A surface rich in lysine and arginine poses a chemical problem: its side chains are charged at the tips, nonpolar along the stems and flexible throughout, and a binder must compete with water for them. The largely helical site on bacterial ribosomal protein bS20 was such a surface, and the binder was a nanobody. All structures were computer models, and the binding effects were predicted from them, not measured.

Target: MANHKSALKRAKQNTIKQMRNRSYKTRLRNMVKKVNQAVEAQSVDEAKTILVETQSIIDKCASKGVIHKNTASRKISRLAKKVEALAG

Starting nanobody: QVQLVESGGSLVQPGGSLRLSCAASGRTDVLEAMGWFRQAPGKEREFVAAIILSSGSTNYADSAKGRFTLSRDNTKNTVYLQMNSLKPDDTAVYYCAAAYDDDDIDNADEYDYWGQGTQVTVSS

Residues were numbered sequentially along each chain, not by an antibody scheme. Each trial mutated the parent, the best design up to that point.

## Trial 1: N107→D

Binder N107, in CDR3, had no lasting contact with the target. The predicted change in binding for N107→D was essentially nil, and the parent stayed. The aspartate found no steady partner either, so extra negative charge alone seemed to offer little here.

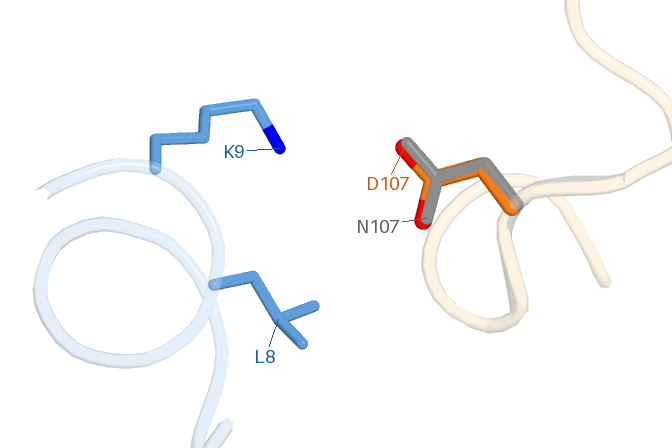
N107→D with target L8 and K9, the old binder overlaid on the new pose: old side chain gray, new one orange, target blue. The close-ups each come from a single predicted structure, whose polar contacts are dashed; the text goes by what most predictions agree on, which may be fewer bonds.

## Trial 2: S54→F, Y100→W, D112→E

Binder S54 (CDR2) hydrogen-bonded to target R78. In CDR3, Y100 lay against target K33, N36 and E40, hydrogen-bonding to the last, while D112 grazed target K33. Relative to the parent, the mutations were predicted to strongly disfavor complex formation and were dropped. No reliable pose emerged. Exchanging hydroxyl-bearing side chains for bulkier ones may have cost both hydrogen bonds and fit.

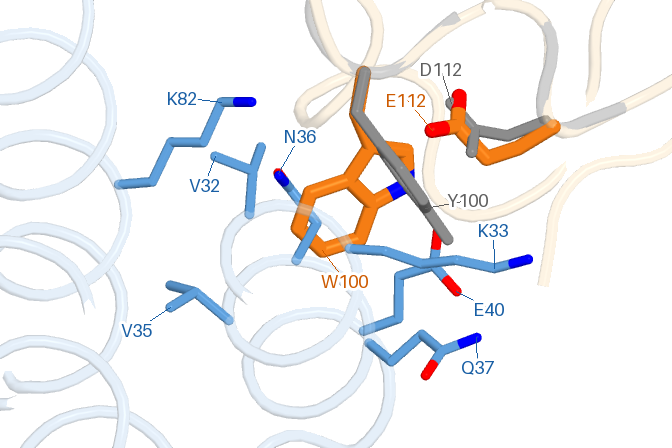
Y100→W and D112→E overlaid on the parent's pose, with target K33, N36 and E40.

## Trial 3: D29→Y, E110→W

Binder D29 (CDR1) brushed target K82, and E110 (CDR3) rested on target R29 in a salt bridge. The binder carrying both mutations showed a predicted gain in affinity and became the parent. Y29 packed against target V39, W110 lay on target R29, and binder R27 reached target Q42. Added nonpolar contact plausibly outweighed the lost salt bridge, though neither mutation was tested alone.

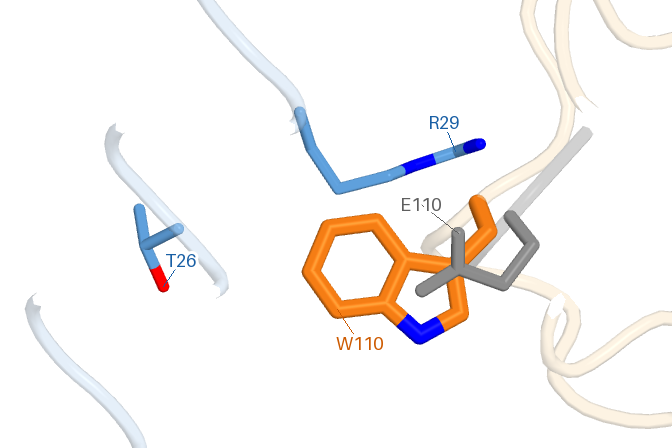
E110→W with target T26 and R29.

## Trial 4: Y113→E

Binder Y113, in CDR3, hydrogen-bonded to target E40. Set against the parent, the Y113→E variant was a much weaker predicted binder and was discarded. It could not be placed with confidence. A likely reason was that a hydrogen-bond donor had become a carboxylate facing another carboxylate.

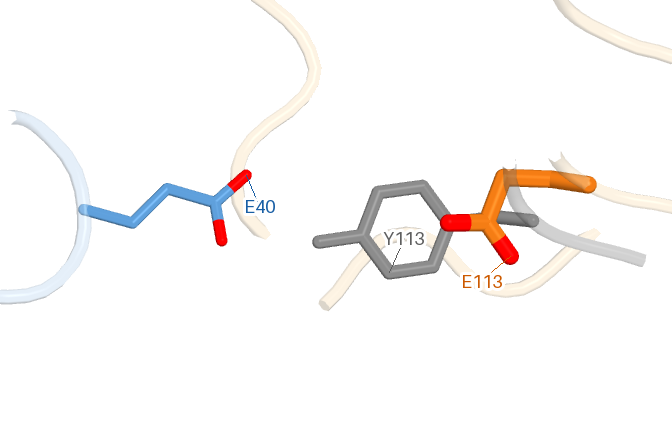
Y113→E with target E40.

## Trial 5: V30→H, W110→E

Binder V30 (CDR1) sat against target N36 and E40, with a backbone hydrogen bond to target K82; W110 covered target R29. The predicted change in binding was a large decrease, so the parent stood. The modelled pose was uncertain. Histidine may have crowded the space valine filled, but its effect could not be separated from the loss of tryptophan.

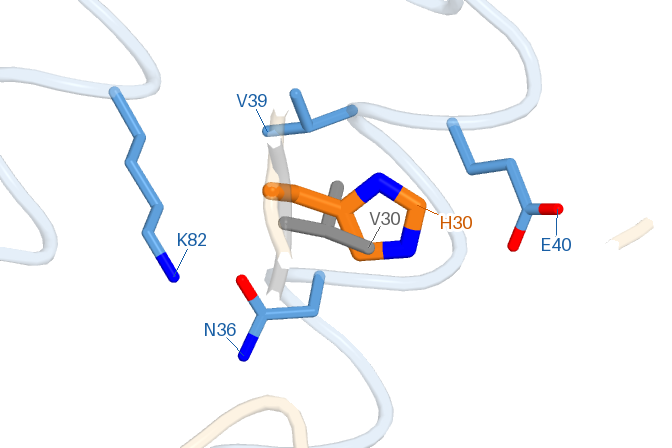
V30→H with target N36, V39, E40 and K82.

## Trial 6: D101→K, D102→R

In CDR3, binder D101 formed a salt bridge with target K75, and D102 with target R74 and R78. The mutations were predicted to make complex formation far less favorable and were not kept. No dependable pose was found, probably because positive side chains now confronted a positive patch.

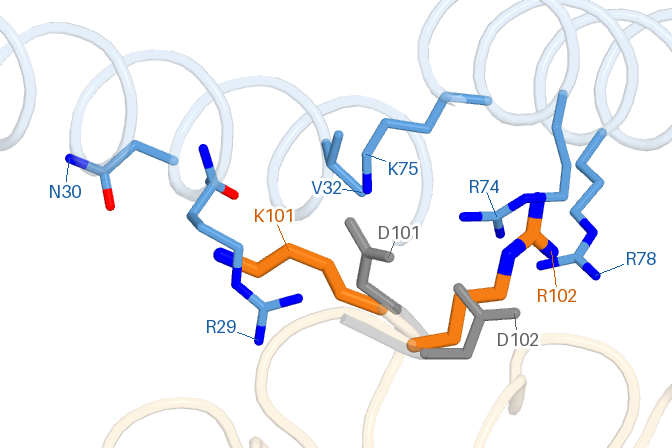
D101→K and D102→R overlaid on the parent's pose, with target R74, K75 and R78.

## Trial 7: V30→T

Binder V30 still touched target N36 and E40 and bonded through the backbone to target K82. With V30→T, the binder showed higher predicted affinity and replaced the parent. Threonine kept those contacts and added a hydrogen bond to target E40. Being nearly the same shape as valine, it apparently supplied a donor without disturbing the fit.

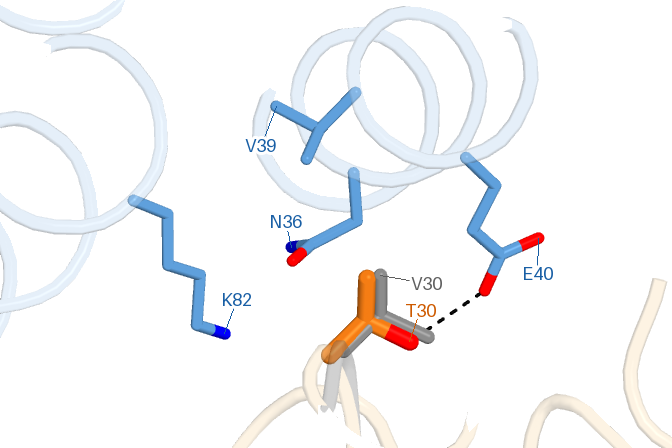
V30→T with target N36, V39, E40 and K82.

## Trial 8: Y100→D, D102→M

Binder Y100 spanned target K33, N36, Q37 and E40, donating a hydrogen bond to E40, while D102 paired with target R74 and R78. The variant was a far weaker predicted binder than the parent and was set aside. Its placement was unreliable. Aspartate at 100 would have removed the ring and brought negative charge near target E40, although the second mutation clouded the attribution.

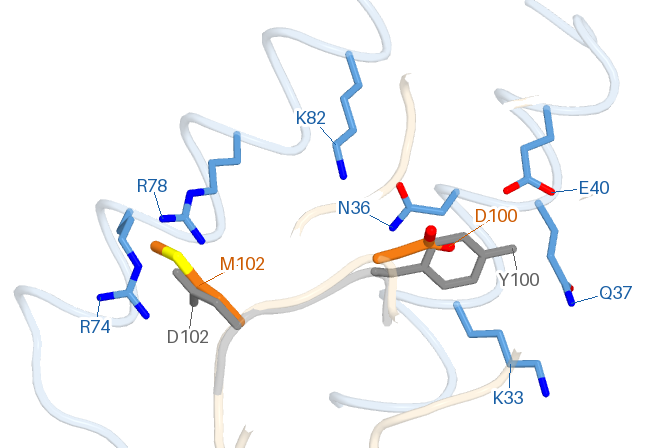
Y100→D and D102→M overlaid on the parent's pose, with target N36, E40, R74 and R78.

## Trial 9: T30→Y

Binder T30 nestled against target N36 and E40, hydrogen-bonding to E40 and, through the backbone, to target K82. Predicted binding fell sharply with T30→Y, and threonine stayed. No convincing pose resulted. Tyrosine also carries a hydroxyl, so the likely trouble was size, as suspected for histidine.

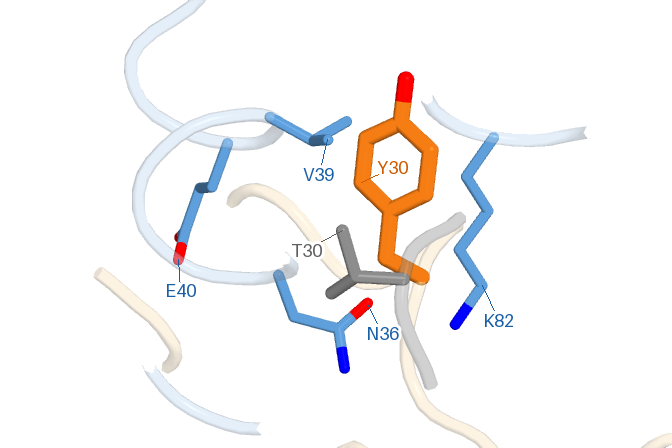
T30→Y with target N36, V39, E40 and K82.

## Trial 10: R27→F, Y100→L

Binder R27 (CDR1) lay on target E40 and Q42 and hydrogen-bonded to the E40 backbone; Y100 bonded to E40 while covering target K33, N36 and Q37. The mutations were predicted to weigh heavily against complex formation and were rejected. The pose was doubtful. Neither new side chain could donate a hydrogen bond, which may have left target E40 poorly satisfied.

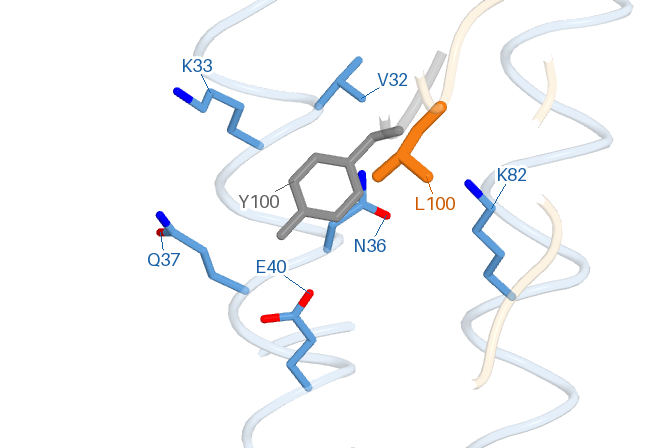
Y100→L with target K33, N36, Q37 and E40.

## Trial 11: Y29→S, T30→V, D101→I

Binder Y29 touched target V39, T30 hydrogen-bonded to target E40, and D101 paired with target K75. The triple mutant showed a large loss of predicted affinity, leaving the parent in place. It had no trustworthy pose. Each mutation removed a group that made contact, so the damage may have been cumulative.

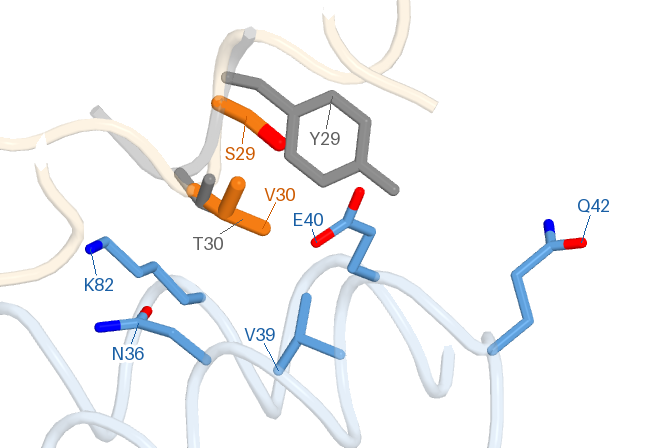
T30→V and Y29→S with target V39, E40 and K82.

## Trial 12: D102→V, D109→Q

Binder D102 bridged target R74 and R78, and D109 (CDR3) skimmed target R29. The variant was a much weaker predicted binder and was abandoned. V102 made no steady contact, while Q109 gained a backbone hydrogen bond to target R29. Binder T30 also left target N36, and binder E32 (CDR1) lost a salt bridge with target K82. Short, branched valine may have offered the arginines neither charge nor reach, but it was not tested alone.

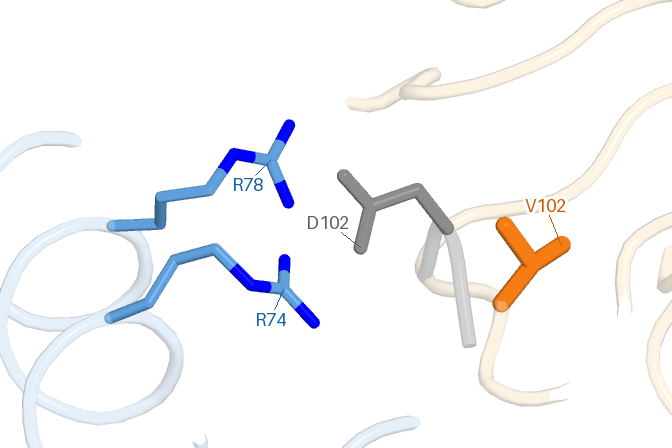
D102→V with target R74 and R78.

## Trial 13: D109→G, W110→F, D112→S

Binder D109 lightly touched target R29, W110 packed against it, and D112 grazed target R29 and K33. The predicted change in binding was a decrease, and the parent was retained. G109 lost contact, F110 stayed on target R29, S112 only brushed target K33, and binder T30 slipped off target N36. Less side-chain surface and less negative charge could both have contributed.

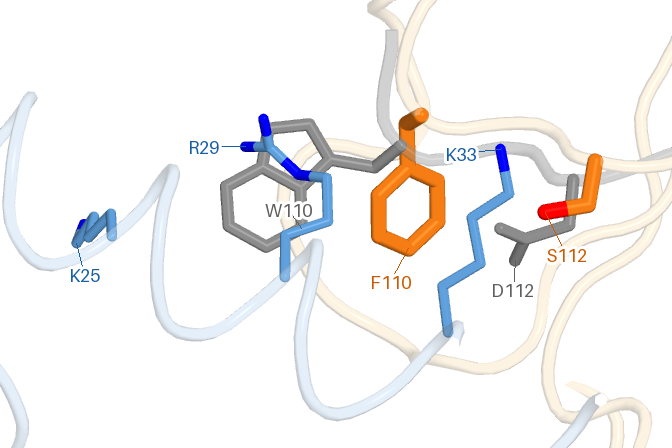
W110→F and D112→S with target K25, R29 and K33.

## Trial 14: T30→V, W110→E

Binder T30 hydrogen-bonded to target E40, and W110 rested on target R29. Restoring the starting residues was predicted to disfavor complex formation and was not adopted. E110 regained its salt bridge and binder D101 touched target V32, but V30 lacked the hydrogen bond to target E40 and the packing on N36. Given trial 7, losing threonine may have been explanation enough.

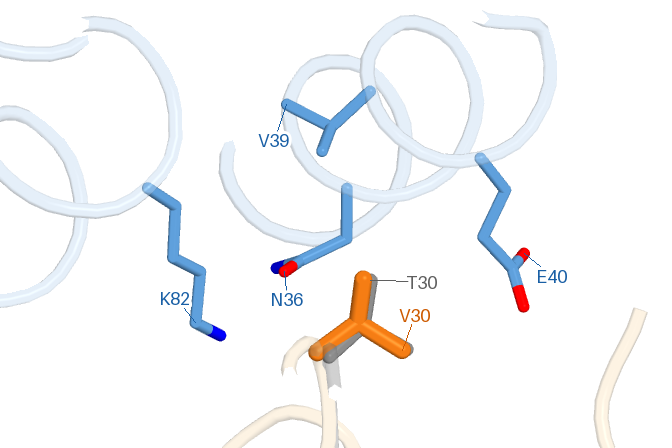
T30→V with target N36, V39, E40 and K82.

## Trial 15: D102→M

Binder D102 was salt-bridged to target R74 and R78. With D102→M alone, predicted affinity was about unchanged, and aspartate stayed. Methionine packed along target R78, while binder T30 reached target V39 and binder E32 settled against target K82. Packing apparently offset the lost salt bridges, which pointed to Y100→D as the main problem in trial 8.

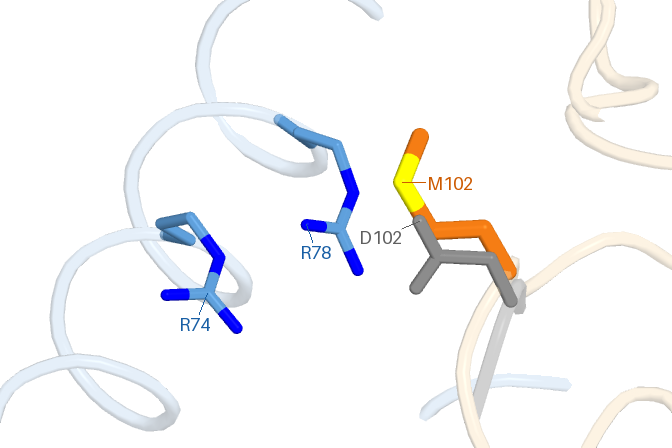
D102→M with target R74 and R78.

## Trial 16: D102→S, Y113→T

Binder D102 engaged target R74 and R78, and Y113 hydrogen-bonded to target E40. The variant was a weaker predicted binder and was not carried forward. S102 only grazed target R78, and T113 had no steady contact. Binder Y29 and Y100 gained contacts with target K82, but packing on target Q37, E40 and R78 was lost elsewhere. Both replacements were probably too short to do the old residues' work.

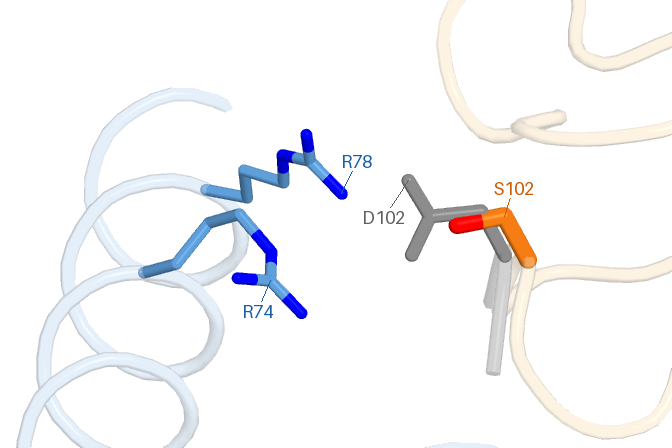
D102→S with target R74 and R78.

## Trial 17: D101→E, D109→I, W110→E

Binder D101 paired with target K75, while D109 brushed target R29 and W110 packed on it. Predicted binding increased, and this variant became the parent. The longer E101 kept the salt bridge and packed against target V32. I109 now lay on target R29, which E110 scarcely touched, so isoleucine may have taken over tryptophan's role. The gain belonged to the set and came despite lost contacts with target N36, Q37 and K82.

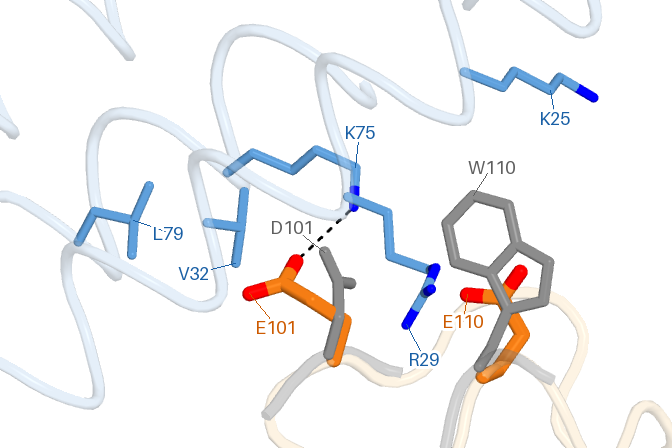
D101→E and W110→E with target R29, V32 and K75.

## Trial 18: D102→Q

Binder D102 still paired with target R74 and R78. D102→Q was predicted to leave complex formation about unaffected, and the parent remained. Glutamine lay along target R78, binder T30 touched target V39, and binder E32 gained packing and a salt bridge with target K82. As with methionine, a long neutral side chain seemed able to compensate.

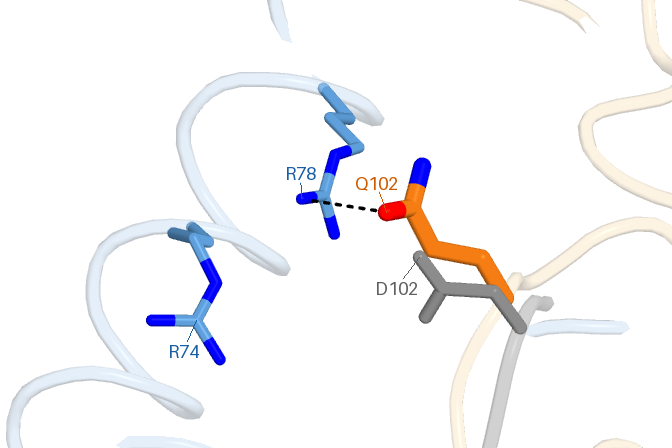
D102→Q with target R74 and R78.

## What the target wanted

The best design came from trial 17 and carried D29→Y, V30→T, D101→E and D109→I. Its modelled interface was confident, and its predicted binding was far better than the starting nanobody's.

Final nanobody: QVQLVESGGSLVQPGGSLRLSCAASGRTYTLEAMGWFRQAPGKEREFVAAIILSSGSTNYADSAKGRFTLSRDNTKNTVYLQMNSLKPDDTAVYYCAAAYEDDDIDNAIEYDYWGQGTQVTVSS

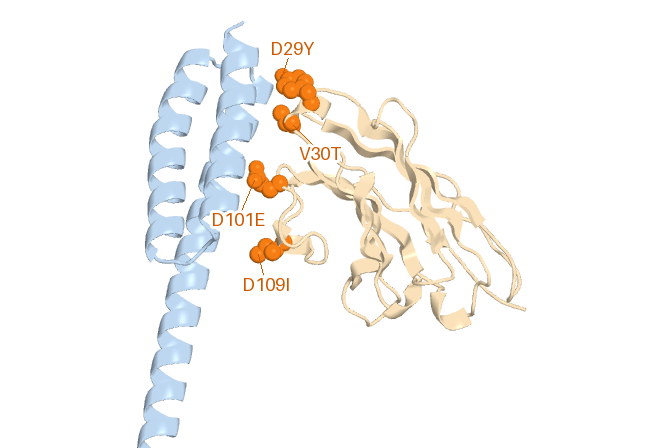
The final complex, with the target pale blue, the binder pale orange and side chains differing from the start as orange spheres.

The predictions favored surrounding target E40 with hydrogen-bond donors: binder T30, Y100 and Y113 at its side chain and R27 at its backbone. Position 30 did best with small threonine, and every variant replacing tyrosine at 100 or 113 fared worse, though mostly alongside other mutations.

Opposite target R74, K75 and R78, they favored acidic binder residues at 101 to 103, although long, neutral methionine or glutamine served about as well at 102. Nonpolar contact also accompanied predicted gains, with binder Y29 on target V39 when first introduced, the stem of E101 on target V32, and I109 or W110 on target R29.

The predictions argued against rings at binder position 30, carboxylates facing target E40, positive charges at 101 and 102, and short replacements that gave up a polar contact without adding packing.